A minibinder for a DUF2255 family protein

The target, a DUF2255 family protein from unclassified Chloroflexota: MSFPPATLALLDRTAEVDIETRSAKGAAHRVPIWVVVDGEDVFVRTYRGDKSRWYRELRAAPGALVAGSKRIGVRAVPATDRESIRRTSDAYRAKYAKSGSLNSMLRQAVLDTTLRLEPA

The starting binder, 94 residues long: DFDDDEEDDALERLFIASARASERGSPALVDLPELVEELRERSGGRLSSGEIFDAAMRIAASAEAGLSPEEIRARYPDDELVQALLEIYDERRQ

Predicted complex (target, then binder):
Amino acid sequence: MSFPPATLALLDRTAEVDIETRSAKGAAHRVPIWVVVDGEDVFVRTYRGDKSRWYRELRAAPGALVAGSKRIGVRAVPATDRESIRRTSDAYRAKYAKSGSLNSMLRQAVLDTTLRLEPA
Amino acid sequence: DFDDDEEDDALERLFIASARASERGSPALVDLPELVEELRERSGGRLSSGEIFDAAMRIAASAEAGLSPEEIRARYPDDELVQALLEIYDERRQ
Repeated sequence: MSFPPATLALLDRTAEVDIETRSAKGAAHRVPIWVVVDGEDVFVRTYRGDKSRWYRELRAAPGALVAGSKRIGVRAVPATDRESIRRTSDAYRAKYAKSGSLNSMLRQAVLDTTLRLEPA
Repeated sequence: DFDDDEEDDALERLFIASARASERGSPALVDLPELVEELRERSGGRLSSGEIFDAAMRIAASAEAGLSPEEIRARYPDDELVQALLEIYDERRQ
């Protein structure tokens, strides 16, 4: 199961994408994050690991990406294999090359937070 | 009051603000969320988290407008939290 090509293109060109997640009690939360695309795959990381509410909630239940007017249902799959980590790092370098915050997403300490997002 | 989940969301928003500032203004103030976390830790919870985040956002906005750390210090001479964050920034560069 993969995202439509138009969805991948939208995510790839959107600098900051909102992630919407829900607590166990059902309350919705939305914050901006960085999302990257490599081929047909969508990857994310958090610079804060398990301290990040969206990361914890997305790992526990499906959420959504919001880019422009589009809401895209997603579920998270851990992607901690060496190749997924490399693809994600390379995609961050390509998309956010001009940002001084890029290195925060490339540090060894955050690599194991890599998630692949799939349609949900 | 500012609960732990509100702080987590604020740090995510600050990461984005820091990234924007570095792309458009002064790259010297990258990693504002790390400065905020350090100040919170040093204070042992004595300082208001909301006020620390507000100070960090003032720094980010000033940096996005092109102000250097020295110019930001001068703009907020009586803002103890801005000064404290910039002091941590200076320490990390050494």

The site has a basic end, formed by target Arg48, Lys51, Arg53 and Arg56. Target Val31, Pro32, Trp34, Tyr47 and Met105 offer a more hydrophobic middle, beyond which lie Glu16 and the loop from Lys98 to Gly100. The binder lays its first helix across all this, with some support from its second. Both the structures and each swap's effect on binding come from computation, with nothing measured. Each trial starts from the best design so far, the parent sequence.

Trial 1. In the binder's first helix, we change aspartate 9 to tyrosine and arginine 13 to lysine. Asp9 touches target Val31 and pairs with Arg53, while Arg13 hydrogen-bonds to the target backbone at Arg30. The swaps are predicted to weaken binding. Tyr9 keeps Val31 and Lys13 meets target Pro32, but both polar links are gone, which probably explains the loss.

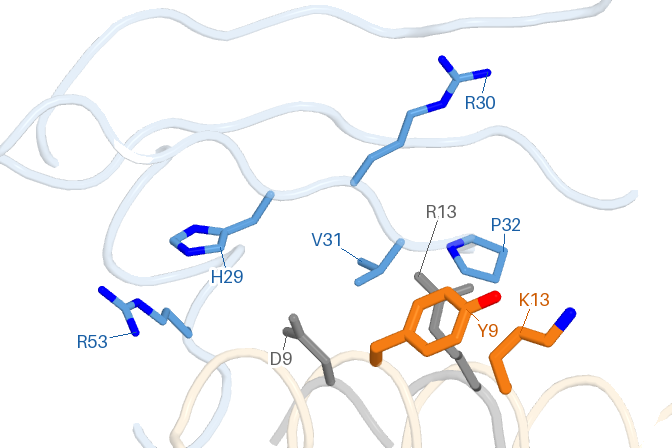
Aspartate 9 to tyrosine and arginine 13 to lysine, old side chains gray and new orange, with target Arg30, Val31, Pro32 and Arg53 in blue. Throughout, dashed lines are the polar contacts of just the one model drawn; some don't hold up in repeat predictions, and the text doesn't count them.

Trial 2. The swaps are leucine 11 to phenylalanine and glutamate 23 to glutamine. Leu11 touches target Tyr47 and Arg48, and Glu23 rests on target Ser99. Predicted affinity increases, and both swaps are kept. The contacts are unchanged, so the cause is unclear, though an aromatic ring may suit the flat, charged end of Arg48.

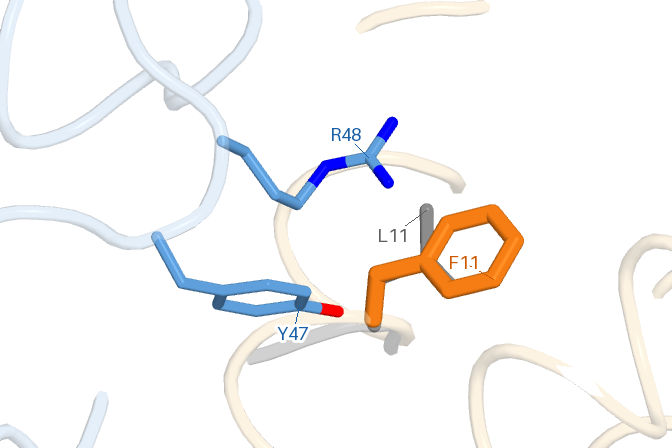
Leucine 11 to phenylalanine, beside target Tyr47 and Arg48.

Trial 3. We change aspartate 9 to arginine, isoleucine 16 to leucine and alanine 19 to glutamate. On the target, Asp9 pairs with Arg53, Ile16 covers Glu16 and Pro32 through Trp34, and Ala19 meets Trp34 and Ser101. The predicted effect is strongly negative. Glu19 gains a hydrogen bond to target Ser99, but Leu16 loses Ile33 and Trp34, and Arg9 forfeits the salt bridge. Looser packing and charge repulsion may both contribute.

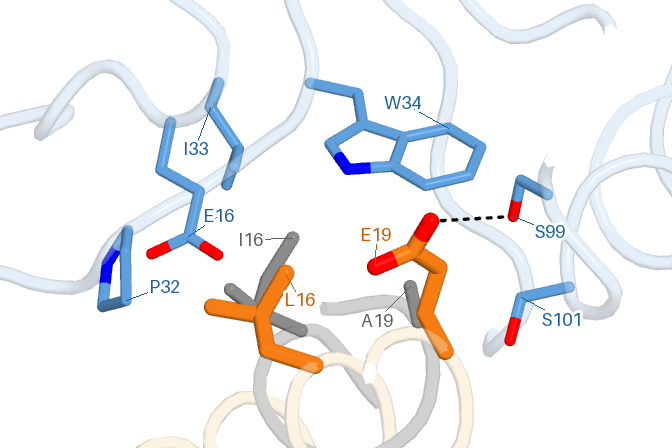
Isoleucine 16 to leucine and alanine 19 to glutamate, with target Pro32, Ile33, Trp34 and Ser99.

Trial 4. Here the swaps are glutamine 23 to arginine, beside target Ser99, and serine 62 to arginine, off the interface in the third helix. They are predicted to be harmless, but are not kept. Arg23 trades Ser99 for target Lys98 and a salt bridge to Glu16, perhaps too exposed to water to add much.

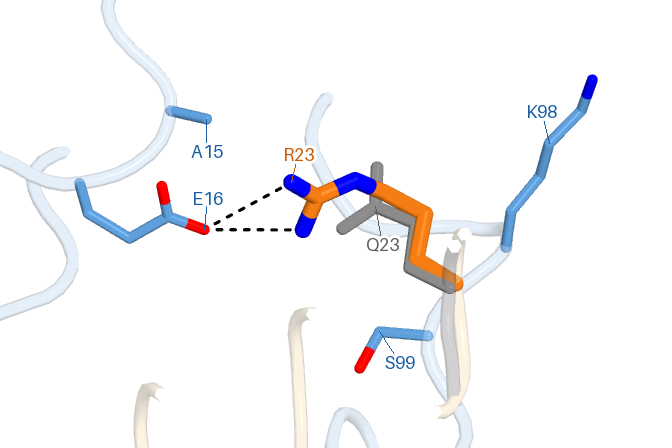
Glutamine 23 to arginine, near target Glu16, Lys98 and Ser99.

Trial 5. We change aspartate 8 to glutamate and phenylalanine 15 to glycine. Asp8 bridges target Arg48 and Arg56, and Phe15 nestles among target Trp34, Tyr47, Ser101, Ser104 and Met105. Predicted affinity holds about level, and the parent sequence stays. Glu8 retains the Arg48 bridge, while Gly15 only grazes Tyr47 and Ser101. The contacts do not explain why losing the ring is tolerated here.

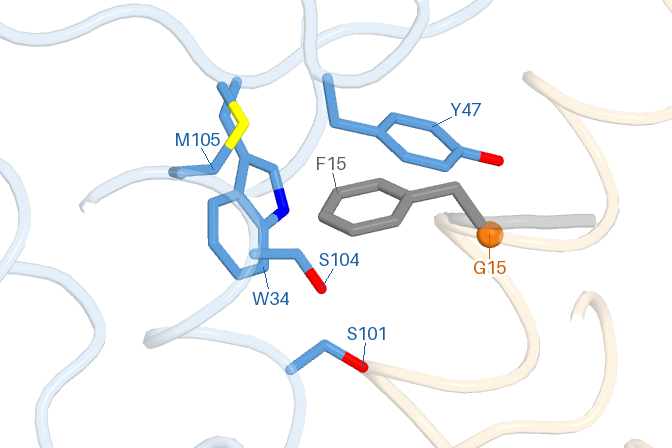
Phenylalanine 15 to glycine, among target Trp34, Tyr47, Ser101 and Met105.

Trial 6. This trial takes glutamate 12 to leucine and phenylalanine 15 to tyrosine. Glu12 hydrogen-bonds to target Thr46, Ser52 and Trp54, and Phe15 occupies the hydrophobic middle. The variant comes out far behind in the prediction. It cannot be placed reliably on the target, so its contacts are unknown, but a leucine side chain could make none of those hydrogen bonds.

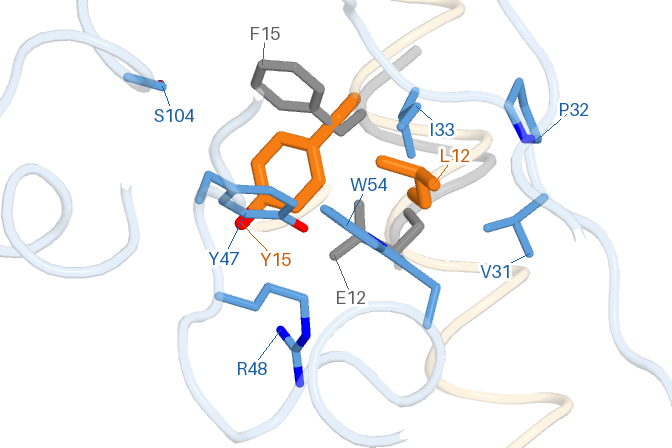
Phenylalanine 15 to tyrosine and glutamate 12 to leucine, overlaid on the parent's pose near target Tyr47, Arg48 and Trp54.

Trial 7. We change glutamate 12 to aspartate and, in the second helix, proline 27 to serine and valine 30 to alanine. Glu12 bonds to target Thr46, Ser52 and Trp54, Val30 touches target Gly100, and Pro27 has no lasting partner. The set is predicted to strengthen binding and is carried forward. Asp12 settles on Ser52, Ser27 stays clear, and Ala30 adds a backbone hydrogen bond with target Ser101. Shorter side chains may let the helices sit closer.

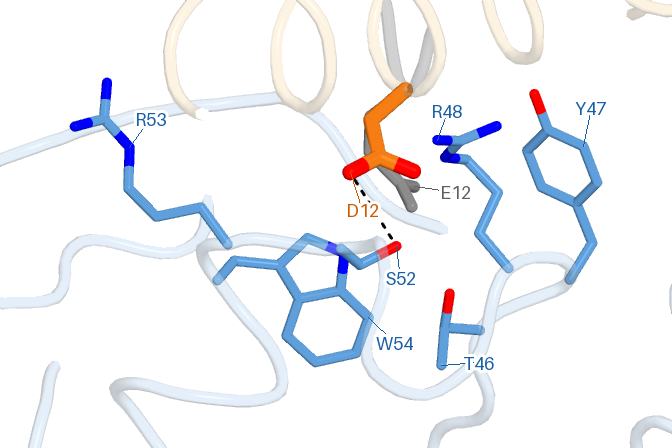
Glutamate 12 to aspartate, with target Thr46, Ser52 and Trp54.

Trial 8. The swaps are aspartate 9 to tryptophan and aspartate 12 to glutamate, at positions that engage target Arg53 and Ser52 respectively. Predicted affinity decreases sharply. Trp9 lies on target Val31 and Pro32, and Glu12 reaches target Trp54 instead of Ser52. The extra hydrophobic contact apparently cannot repay the lost Arg53 bridge and other disturbed polar links.

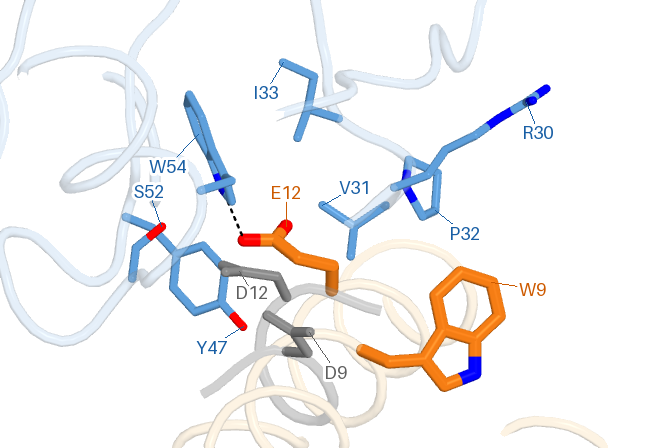
Aspartate 12 to glutamate and aspartate 9 to tryptophan, with target Val31, Pro32, Ser52 and Trp54.

Trial 9. We change aspartate 5 to tryptophan, arginine 20 to lysine and serine 22 to histidine. On the target, Asp5 pairs with Arg53 and Arg56, Arg20 pairs with Glu16, and Ser22 hydrogen-bonds to Ser99 and Gly100. This is predicted to be very harmful. The new residues touch the same partners, but the salt bridges and the Ser99 hydrogen bond vanish, suggesting that touch alone is not enough.

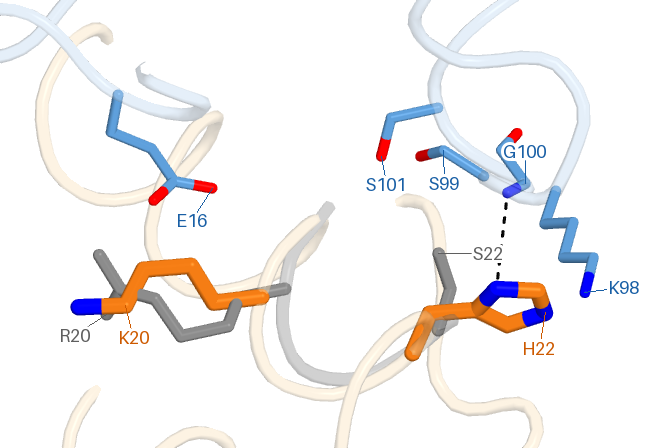
Serine 22 to histidine and arginine 20 to lysine, near target Glu16, Ser99 and Gly100.

Trial 10. The swaps are serine 49 to alanine in the third helix and leucine 81 to isoleucine in the fifth, neither in steady contact with the target. The prediction is about even, and the parent sequence stands. The new residues also stay off the interface, presumably why little changes.

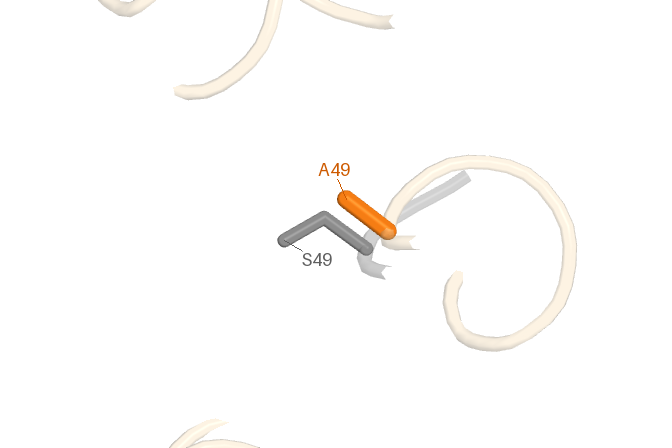
Serine 49 to alanine, with no target residue near enough to draw.

Trial 11. We change phenylalanine 2 to leucine and proline 77 to alanine, both in binder loops without steady target contact. The pair comes out ahead in the prediction and joins the parent sequence. Neither new residue engages the target, although binder Ala30 now rests against target Ser101. The effect may be indirect, and the contacts leave it largely unexplained.

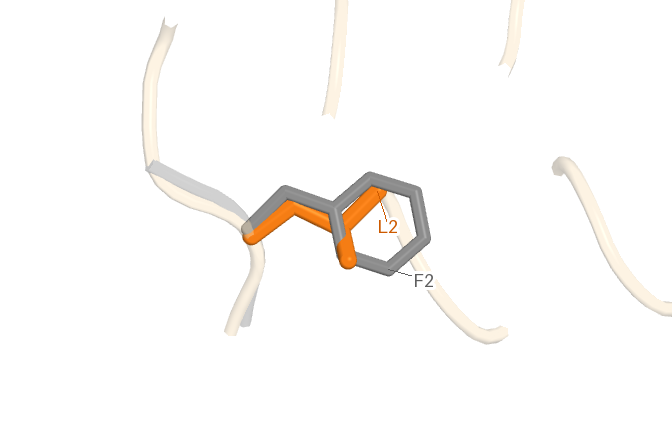
Phenylalanine 2 to leucine, with no target residue near enough to draw.

Trial 12. This trial takes phenylalanine 15 to leucine, alanine 19 to arginine and serine 22 to alanine. Phe15 and Ala19 share target Trp34, and Ser22 holds target Ser99 and Gly100. The predicted effect is negative. The binder sits differently, with Leu15 on target Val31 and Pro32, Arg19 paired with target Glu16, and Ala22 free. Added bulk at 19 and the released loop may drive the shift.

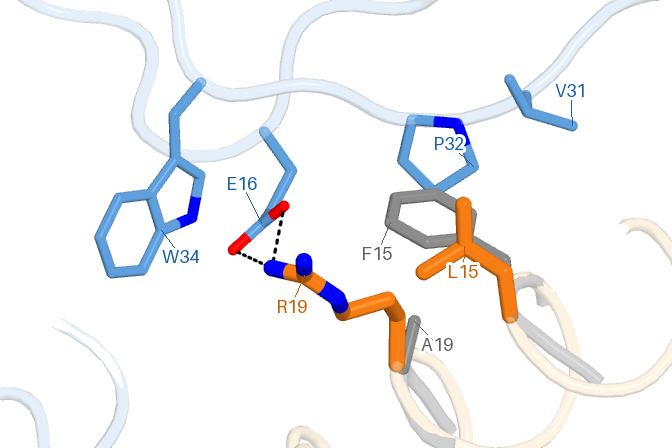
Phenylalanine 15 to leucine and alanine 19 to arginine, with the parent overlaid on the new pose near target Glu16, Val31, Pro32 and Trp34.

Trial 13. We change phenylalanine 15 to leucine and alanine 19 to glutamine, again the two residues sharing target Trp34. This is predicted to weaken binding greatly. No dependable arrangement of the complex emerges, so crowding by Gln19 is only a guess.

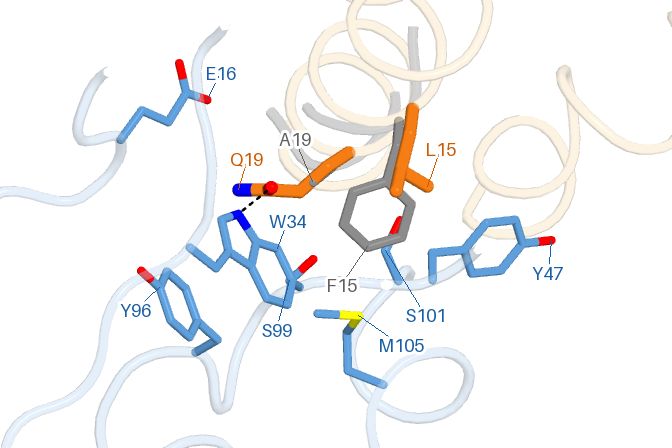
Phenylalanine 15 to leucine and alanine 19 to glutamine, with target Trp34, Tyr47 and Ser101.

Trial 14. The swaps are phenylalanine 11 to proline and alanine 30 to glycine. Phe11 leans on target Arg48, and Ala30 on target Gly100 and Ser101. Predicted affinity decreases steeply. Pro11 still meets Arg48, but binder Asp8 loses its bridge to that arginine, and Gly30 lets go of the target. Both new residues tend to destabilize helices, a plausible cause.

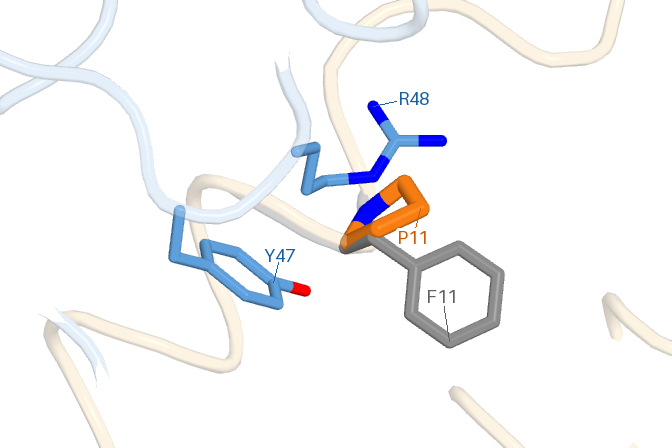
Phenylalanine 11 to proline, beside target Tyr47 and Arg48.

Trial 15. We change phenylalanine 11 to leucine and arginine 13 to leucine. Phe11 touches target Arg48, while Arg13 contacts target Val31 and the Arg30 backbone. The prediction puts this variant far behind. Leu11 keeps Arg48 and Leu13 moves to target Pro32, giving up the hydrogen bond. That loss and the missing ring may both matter.

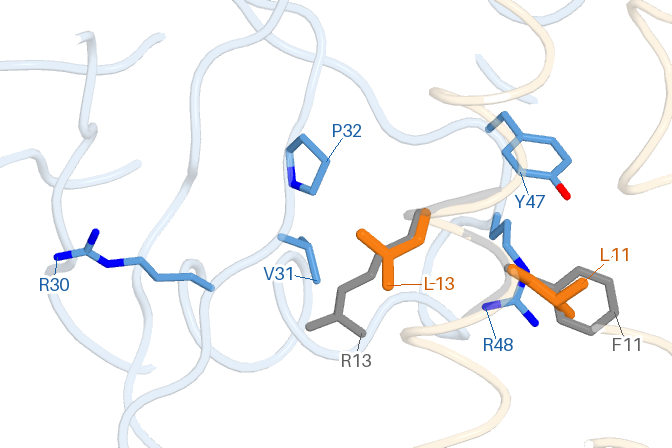
Phenylalanine 11 to leucine and arginine 13 to leucine, with target Arg30, Pro32 and Arg48.

Trial 16. The swaps are phenylalanine 11 to alanine, alanine 30 to tyrosine and proline 33 to phenylalanine. On the target, Phe11 meets Arg48, Ala30 meets Gly100 and Ser101, and Pro33 just brushes Tyr47. Together they are predicted to be very harmful. Phe33 reaches Tyr47 and Arg48, but Tyr30 loses Ser101 and binder Phe15 leaves target Trp34. Bulk on the second helix may pry the first out of position.

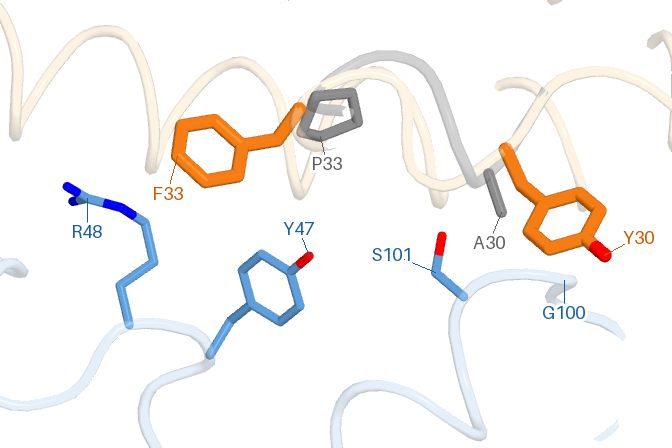
Alanine 30 to tyrosine and proline 33 to phenylalanine, near target Tyr47, Arg48, Gly100 and Ser101.

Trial 17. We change aspartate 8 to tyrosine and phenylalanine 15 to valine. Asp8 pairs with target Arg48 and Arg56, and Phe15 fills the hydrophobic middle. The predicted effect is strongly negative. Tyr8 retains only target Lys51, and Val15 only target Tyr47. Since Gly15 is tolerated alongside an acidic residue 8, the lost charge is the likelier culprit.

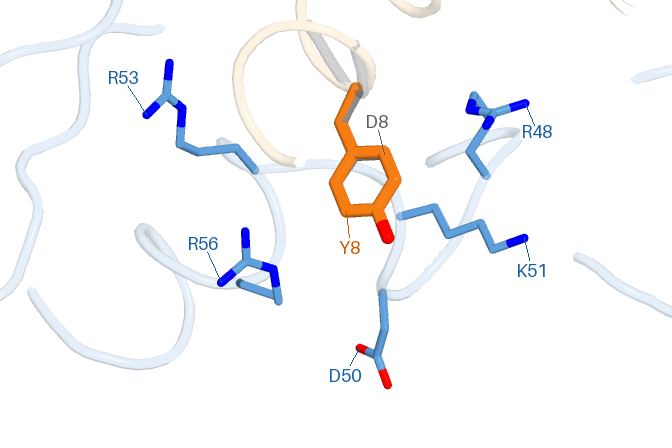
Aspartate 8 to tyrosine, among target Arg48, Lys51, Arg53 and Arg56.

Trial 18. The swaps are glutamate 6 to tyrosine and alanine 19 to leucine. Glu6 skims target Arg53, and Ala19 sits against target Trp34. Predicted affinity decreases greatly. Tyr6 finds no stable partner, while Leu19 contacts Trp34 and target Ser101. Binder Phe15 loses Trp34, suggesting that leucine wedges the surfaces apart.

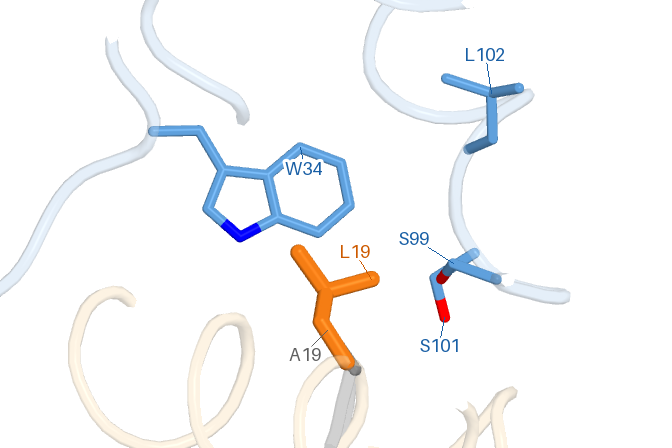
Alanine 19 to leucine, with target Trp34, Ser99 and Ser101.

The best design comes from trial 11 and is far ahead of the start in the prediction. It carries Leu2, Phe11, Asp12, Gln23, Ser27, Ala30 and Ala77: DLDDDEEDDAFDRLFIASARASQRGSSALADLPELVEELRERSGGRLSSGEIFDAAMRIAASAEAGLSPEEIRARYADDELVQALLEIYDERRQ

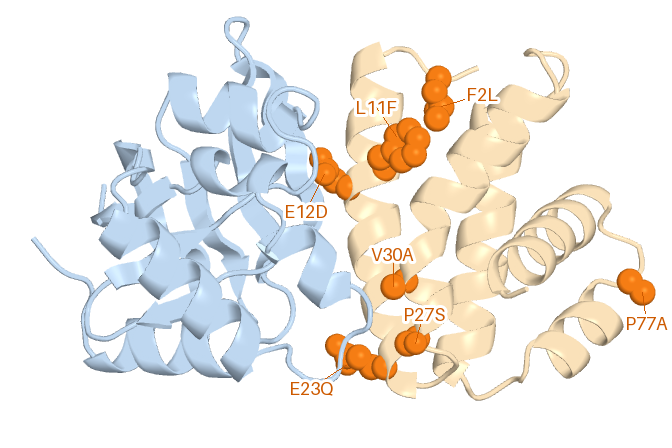
The final complex, target pale blue and binder pale orange, with side chains that differ from the start as orange spheres.

Every trial combines swaps, so lessons about single positions are inferences. At the basic end, the predictions favor acids at binder positions 5, 8 and 9, facing target Arg48, Arg53 and Arg56. Nearby, they favor Phe11 against target Arg48 and a short Asp12 at target Ser52. They also favor keeping the polar links from binder Arg13, Arg20 and Ser22 to the target's Arg30 backbone, Glu16 and Ser99 loop respectively.

In the middle, binder Phe15 and Ile16 supply the broadest modelled packing, though the glycine variant suggests that the ring is not indispensable. The predictions favor alanine at 19 and 30, where the helices approach the target closely. They argue against aromatic or basic replacements for the acids, larger side chains at 19, bulky rings on the second helix, and proline at 11 combined with glycine at 30.